How can a binder cover exposed aromatic rings while satisfying the charged groups that lie between them? That is the problem posed by this site on the IrrE N-terminal-like domain-containing protein from Paenibacillus, where helices and strands present greasy, acidic and basic side chains close together. The structures and binding effects described here all come from a prediction model, so they are plausible estimates and not measurements.

Target sequence: MDDLIGKLTRRFKTNCPFRISEYLNIDVWFCDLGSNTRGLYYRKLRRRYIAIHEGLDEPWQRFVCAHELGHDRLHPGISRFFLDEHSFFTAGKLERQANKFALRLLTSGEYIQQGESVEEFLRRNNIPPELSEFYY

Starting nanobody (VHH) sequence: QVQLQESGGGLVQPGGSLRLSCAASGFTFGNYFMSWVRQAPGEGREWVSSIFAFTGRTYYADSVKGRFTIARDNVKNTLYLLMDSLKSDDTAVYYCARTGPGREFYSWGQGTQVTVSS

Numbering runs sequentially along each chain and follows no antibody scheme. Each mutant is made from and compared with the parent, meaning the best design so far.

## Mutant 1: Pro101Ala

The binder's Pro101, in CDR3, rests against the target's Trp29 and Tyr49. What happens when Pro101Ala trades its ring for a methyl group?

Result: The mutation is predicted to be damaging, and proline stays. The mutant cannot be placed reliably on the target. Proline probably supplies both a compact surface for the aromatic rings and a backbone restraint that shapes the loop.

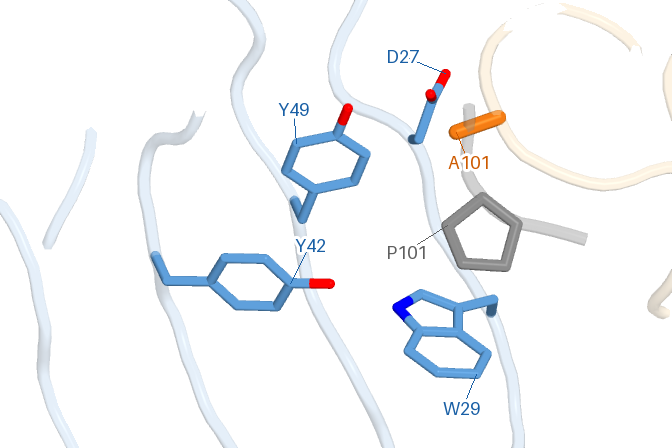
Pro101Ala is overlaid on the parent's pose, with the old side chain gray, the new one orange, and target Asp27, Trp29, Tyr42 and Tyr49 blue. Only one of the repeated predictions is pictured each time, with dashes for its possible hydrogen bonds; only those that persist from model to model count as bonds in the text.

## Mutant 2: Arg103Asp

In CDR3, Arg103 forms a salt bridge with target Asp27 but also lies near the positive target Arg47. How does the charge reversal Arg103Asp fare?

Result: It comes out behind in the prediction and is dropped. No dependable binding geometry emerges. Losing the salt bridge and facing Asp27 with another acid may outweigh any attraction to Arg47.

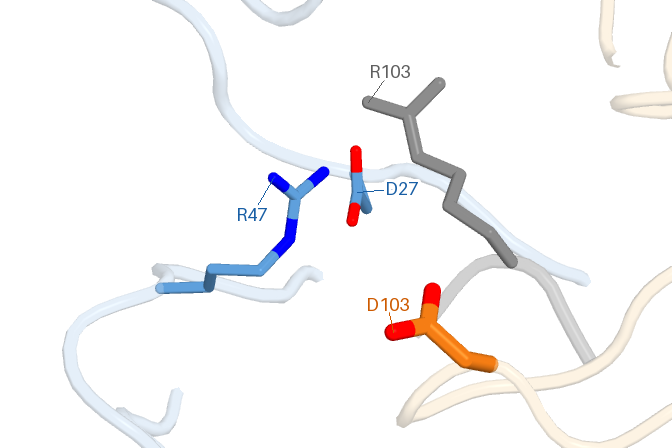
Arg103Asp is shown with target Asp27 and Arg47.

## Mutant 3: Gly102Tyr

Gly102 of CDR3 only grazes the target's Asp27 and Tyr49. What does Gly102Tyr do by placing a large ring there?

Result: Tyrosine is predicted to be damaging, so the parent keeps glycine. The mutant's placement is uncertain, perhaps because the ring lacks room or the loop needs backbone angles that glycine adopts more easily.

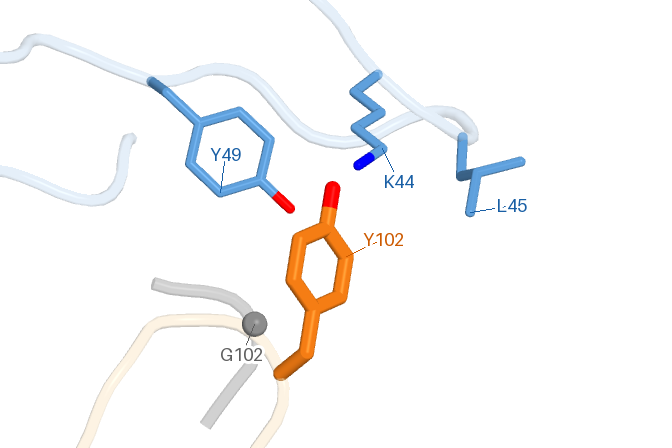
Gly102Tyr is overlaid on the parent's pose beside target Lys44, Leu45 and Tyr49.

## Mutant 4: Asn31Asp

Asn31, in CDR1, lies against target Phe30. How does Asn31Asp, with nearly the same shape but a negative charge, compare?

Result: This mutant comes out behind in the prediction and is set aside. It has no clearly defined bound arrangement. A carboxylate is harder to strip of water than an amide, which may matter beside a nonpolar ring.

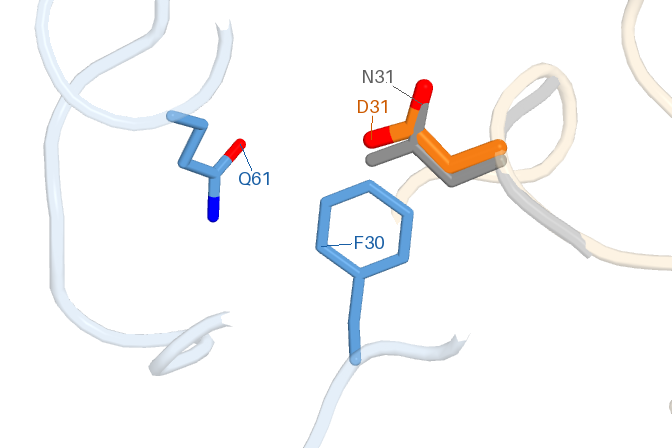
Asn31Asp is overlaid on the parent's pose near target Phe30 and Gln61.

## Mutant 5: Phe52Tyr

The binder's Phe52, in CDR2, leans on target Glu22. What follows when Phe52Tyr adds a hydroxyl?

Result: The change is predicted to be advantageous, and this mutant becomes the parent. Tyr52 still leans on Glu22, while the binder's Arg57 gains a hydrogen bond to target Asn25. The hydroxyl may suit these polar surroundings, although it shows no hydrogen bond of its own to the target.

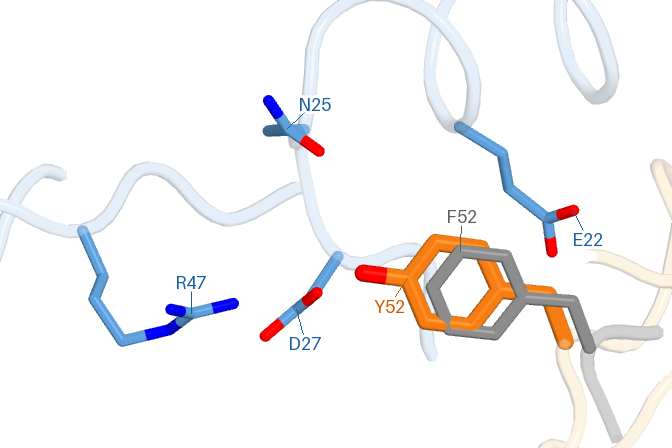
Phe52Tyr is shown with target Glu22, Asn25, Asp27 and Arg47.

## Mutant 6: Phe33Arg

Phe33 in CDR1 makes no consistent contact with the target. What comes of Phe33Arg, which substitutes a long, positive side chain?

Result: It comes out far ahead in the prediction and is carried forward with Tyr52. Arg33 forms a salt bridge with Asp27 on a target strand, the likely source of the gain. Meanwhile the binder's Arg57 gives up its hydrogen bond to target Asn25 and settles against target Tyr23.

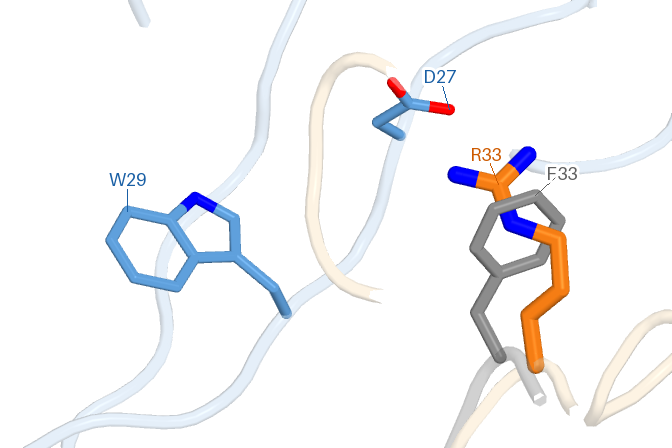
Phe33Arg appears beside target Asp27 and Trp29.

## Mutant 7: Pro101Lys

The binder's Pro101 still touches target Trp29 and Tyr49. How does Pro101Lys, bringing a flexible chain and a positive charge, perform?

Result: Lysine is predicted to be damaging and is not kept. It holds the Trp29 contact but loses Tyr49. Cations can interact well with aromatic faces, but here that apparently does not replace the fit and rigidity of proline.

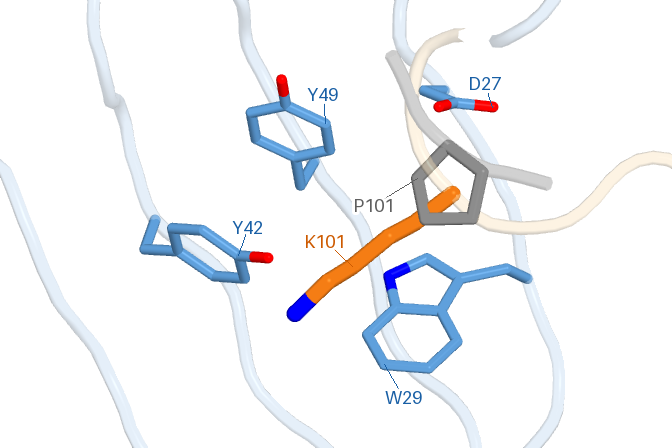
Pro101Lys is shown among target Asp27, Trp29, Tyr42 and Tyr49.

## Mutant 8: Ala53Gly

Ala53 of CDR2 hydrogen-bonds to target Glu22 through its backbone. Does it matter when Ala53Gly removes the side chain?

Result: Glycine comes out behind in the prediction, and alanine remains. The hydrogen bond disappears, leaving only a glancing contact with Glu22. Added flexibility probably makes the backbone less likely to hold the bonding orientation.

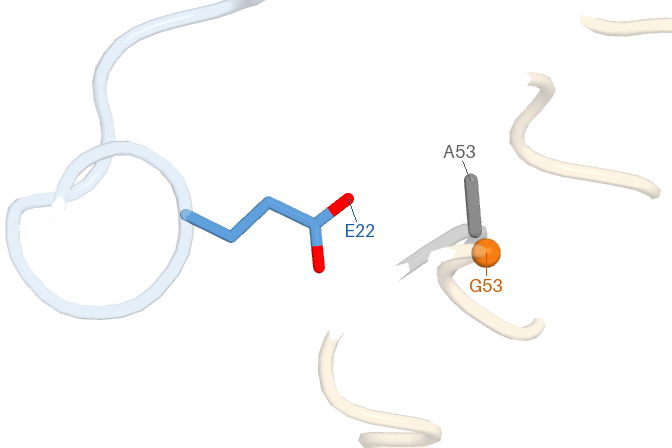
Ala53Gly is shown next to target Glu22.

## Mutant 9: Arg33His

The binder's Arg33 pairs its charge with target Asp27. What is the effect of Arg33His, a shorter and mostly neutral replacement?

Result: The swap is predicted to be damaging, so arginine stays. His33 hydrogen-bonds to Asp27 and to the backbone of target Val28, but the salt bridge is gone. So are the backbone hydrogen bonds from binder Ala53 to target Glu22 and from binder Phe54 to target Arg19. The new bonds seem insufficient to repay those losses.

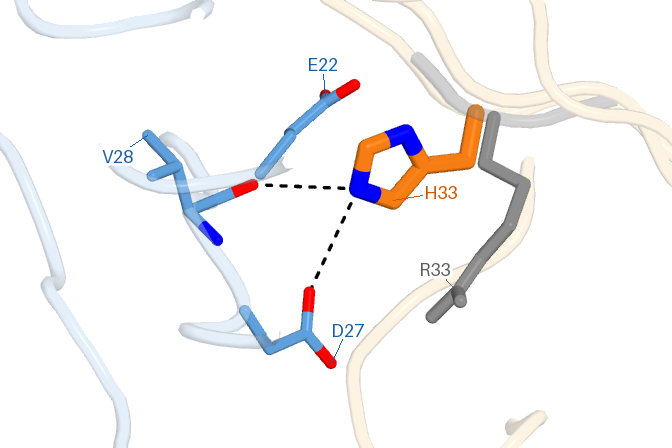
Arg33His appears with target Glu22, Asp27 and Val28.

## Mutant 10: Arg57Gln

Arg57, in CDR2, lies along target Tyr23. What happens when Arg57Gln takes away its charge?

Result: Glutamine is predicted to be tolerated, with no clear gain, and the parent is unchanged. Gln57 also rests on Tyr23, suggesting that this contact depends more on side-chain surface than on charge.

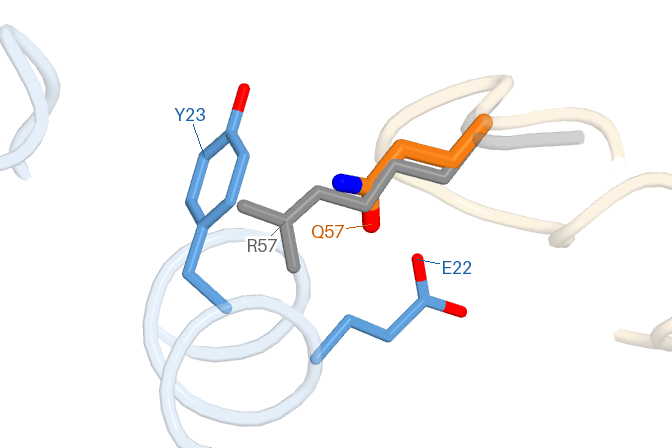
Arg57Gln is shown beside target Glu22 and Tyr23.

## Mutant 11: Tyr32Ser

Tyr32 in CDR1 brushes target Phe30. How does the much smaller side chain of Tyr32Ser fare?

Result: The two designs come out about level in the prediction, and tyrosine is retained. Ser32 has no lasting contact with the target, so the ring's light touch probably contributes little.

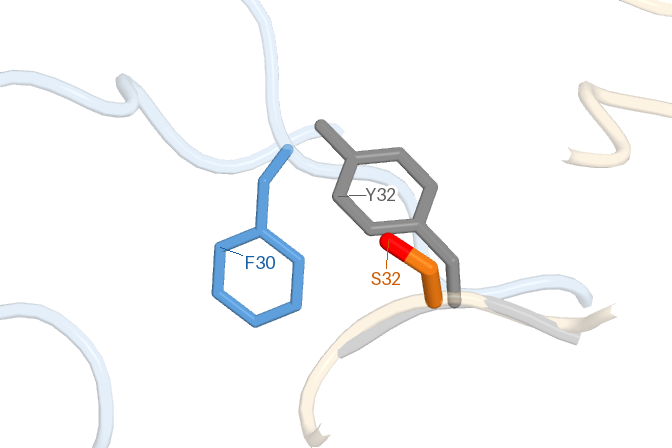
Tyr32Ser is shown near target Phe30.

## Mutant 12: Asn31Ile

The binder's Asn31 presents a polar amide to target Phe30. What does the nonpolar, branched replacement Asn31Ile bring?

Result: It comes out behind in the prediction and is discarded. Ile31 stays against Phe30, and the binder's Tyr32 now joins it, so the contacts do not explain the decline. Loss of the polar group or branching close to the backbone could be responsible.

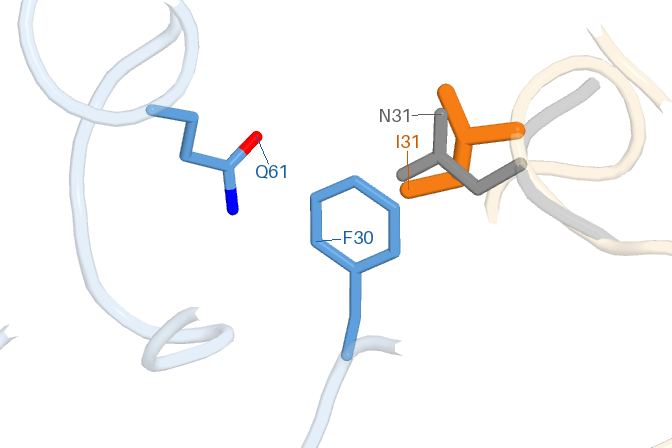
Asn31Ile appears with target Phe30 and Gln61.

## Mutant 13: Tyr52Thr

Tyr52 of the binder sits against target Glu22. How does Tyr52Thr, which has a hydroxyl but no ring, compare?

Result: This mutation is predicted to be tolerated, though it does not displace the parent. Thr52 touches Glu22 and hydrogen-bonds to it, while binder Arg57 loses contact with target Tyr23. Those changes may offset each other, and a ring seems optional when a hydroxyl is present.

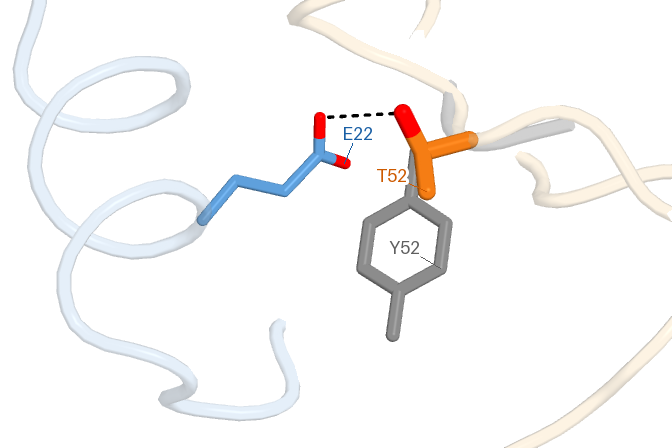
Tyr52Thr is shown against target Glu22.

## Mutant 14: Phe54Ile

Phe54 of CDR2 sits among target Phe18, Arg19, Glu22, Val28 and Phe30, and its backbone hydrogen-bonds to Arg19 and Glu22. What happens with Phe54Ile, still hydrophobic but differently shaped?

Result: Isoleucine is predicted to be severely damaging, and phenylalanine stays. The model finds no trustworthy placement for the mutant. A broad, flat ring probably fills this hollow between helix and strand in a way that a shorter, branched chain cannot.

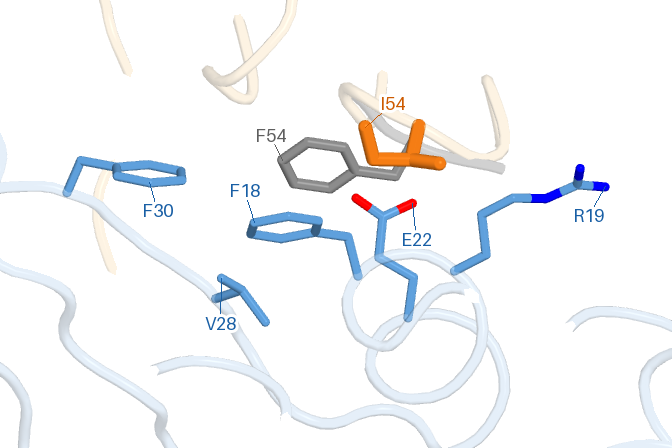
Phe54Ile is shown among target Phe18, Arg19, Glu22, Val28 and Phe30.

## Mutant 15: Tyr106Leu

Tyr106 in CDR3 makes only faint contact with target Trp29. What is the effect of Tyr106Leu?

Result: Leucine comes out ahead in the prediction and joins Arg33 and Tyr52 in the new parent. Leu106 has no persistent target contact, so the interface offers no direct explanation. An effect on how CDR3 sits against the nanobody is one possibility.

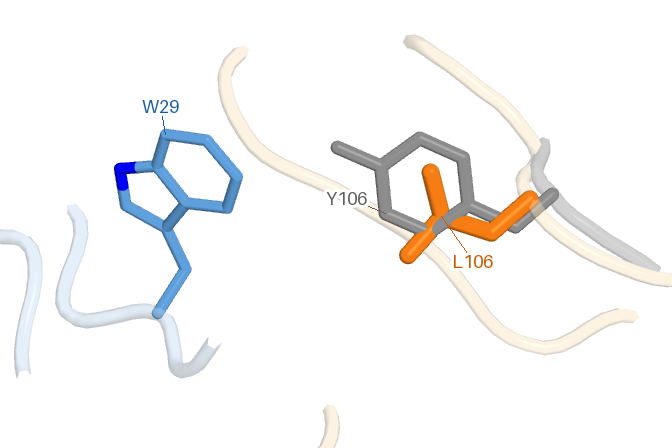
Tyr106Leu appears near target Trp29.

## Mutant 16: Arg33Phe

In this parent, binder Arg33 still forms its salt bridge with target Asp27. How does Arg33Phe, restoring the starting residue, fare alongside Leu106?

Result: The reversal comes out far behind in the prediction and is rejected. Phe33 again fails to engage the target consistently, which supports the idea that the charge pair accounts for arginine's advantage.

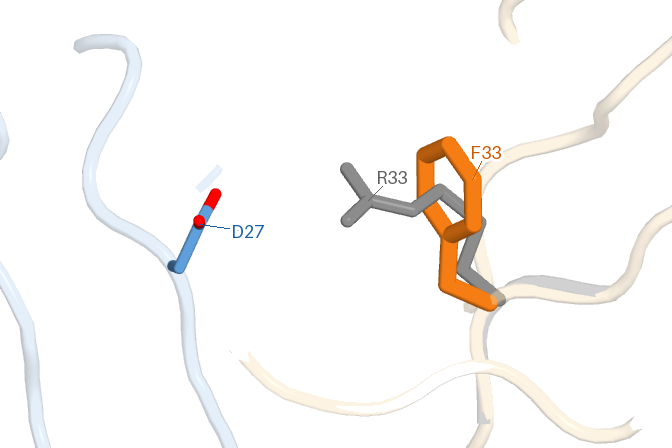
Arg33Phe is shown beside target Asp27.

## Mutant 17: Asn31Tyr

The binder's Asn31 continues to touch target Phe30. What follows when Asn31Tyr supplies a ring with a polar tip?

Result: Tyrosine is predicted to be tolerated, and the parent keeps asparagine. Tyr31 contacts Phe30 and hydrogen-bonds to target Gln61, but binder Phe54 loses touch with target Val28. The gain and loss may cancel. Unlike aspartate and isoleucine, both accepted side chains are uncharged yet able to hydrogen-bond.

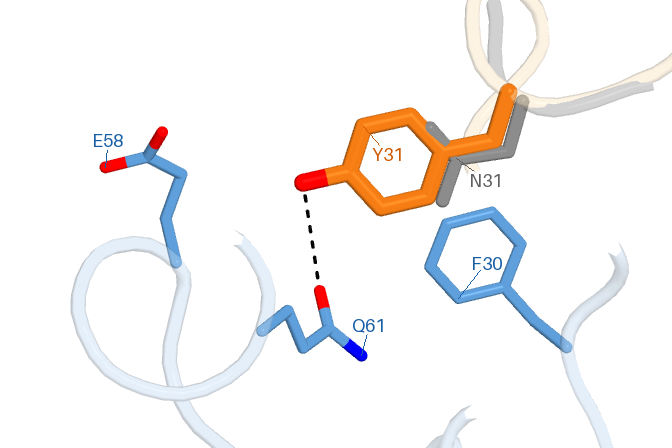
Asn31Tyr appears with target Phe30, Glu58 and Gln61.

## Mutant 18: Pro101Met

Pro101 in the binder meets the rings of target Trp29 and Tyr49. How does Pro101Met, offering a longer nonpolar chain, perform?

Result: Methionine is predicted to be strongly damaging, and proline is kept. Met101 touches both rings, yet the binder shifts on the target and its Gly102 loses a backbone hydrogen bond to target Asp27. Together with alanine and lysine, this suggests that proline matters for loop shape as well as for contact.

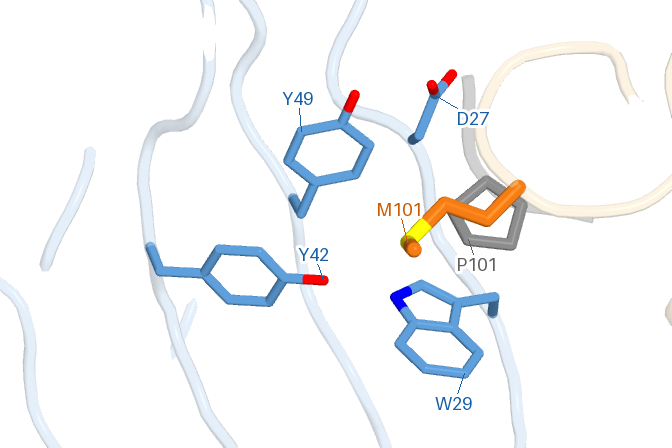
Pro101Met is shown among target Asp27, Trp29, Tyr42 and Tyr49.

## Which design ranks highest?

The best of the series carries Phe33Arg + Phe52Tyr + Tyr106Leu. It comes out far ahead of the start in the prediction, and its interface is modelled with moderate confidence.

Final sequence: QVQLQESGGGLVQPGGSLRLSCAASGFTFGNYRMSWVRQAPGEGREWVSSIYAFTGRTYYADSVKGRFTIARDNVKNTLYLLMDSLKSDDTAVYYCARTGPGREFLSWGQGTQVTVSS

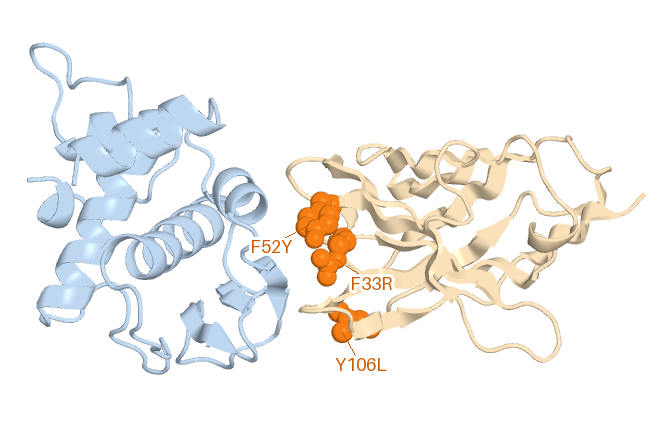
The whole final complex shows the target in pale blue and the binder in pale orange, with side chains that differ from the start as orange spheres.

## What does this target want from a binder?

The predictions favor an aromatic anchor, a well-placed positive charge and loops that hold their shape. Binder Phe54 supplies the anchor among target Phe18, Arg19, Glu22, Val28 and Phe30, and binder Arg33 supplies the charge opposite target Asp27. In CDR2, the backbones of Ala53, Phe54 and Thr55, along with the Thr55 hydroxyl, hydrogen-bond to target Glu22. In CDR3, Pro101 fits against target Trp29 and Tyr49, while Gly102 offers its backbone to target Asp27.

Elsewhere on the binder, the predictions favor tyrosine or threonine at 52, asparagine or tyrosine at 31, and leucine over tyrosine at 106. Serine at 32 and glutamine at 57 make little computed difference.

They argue against aspartate or isoleucine at binder position 31, histidine or phenylalanine at 33, glycine at 53, isoleucine at 54, a bulky ring at 102, an acid at 103, and every tested replacement for Pro101. Keeping or adding a contact does not by itself improve predicted binding, since shape and backbone geometry appear to count too.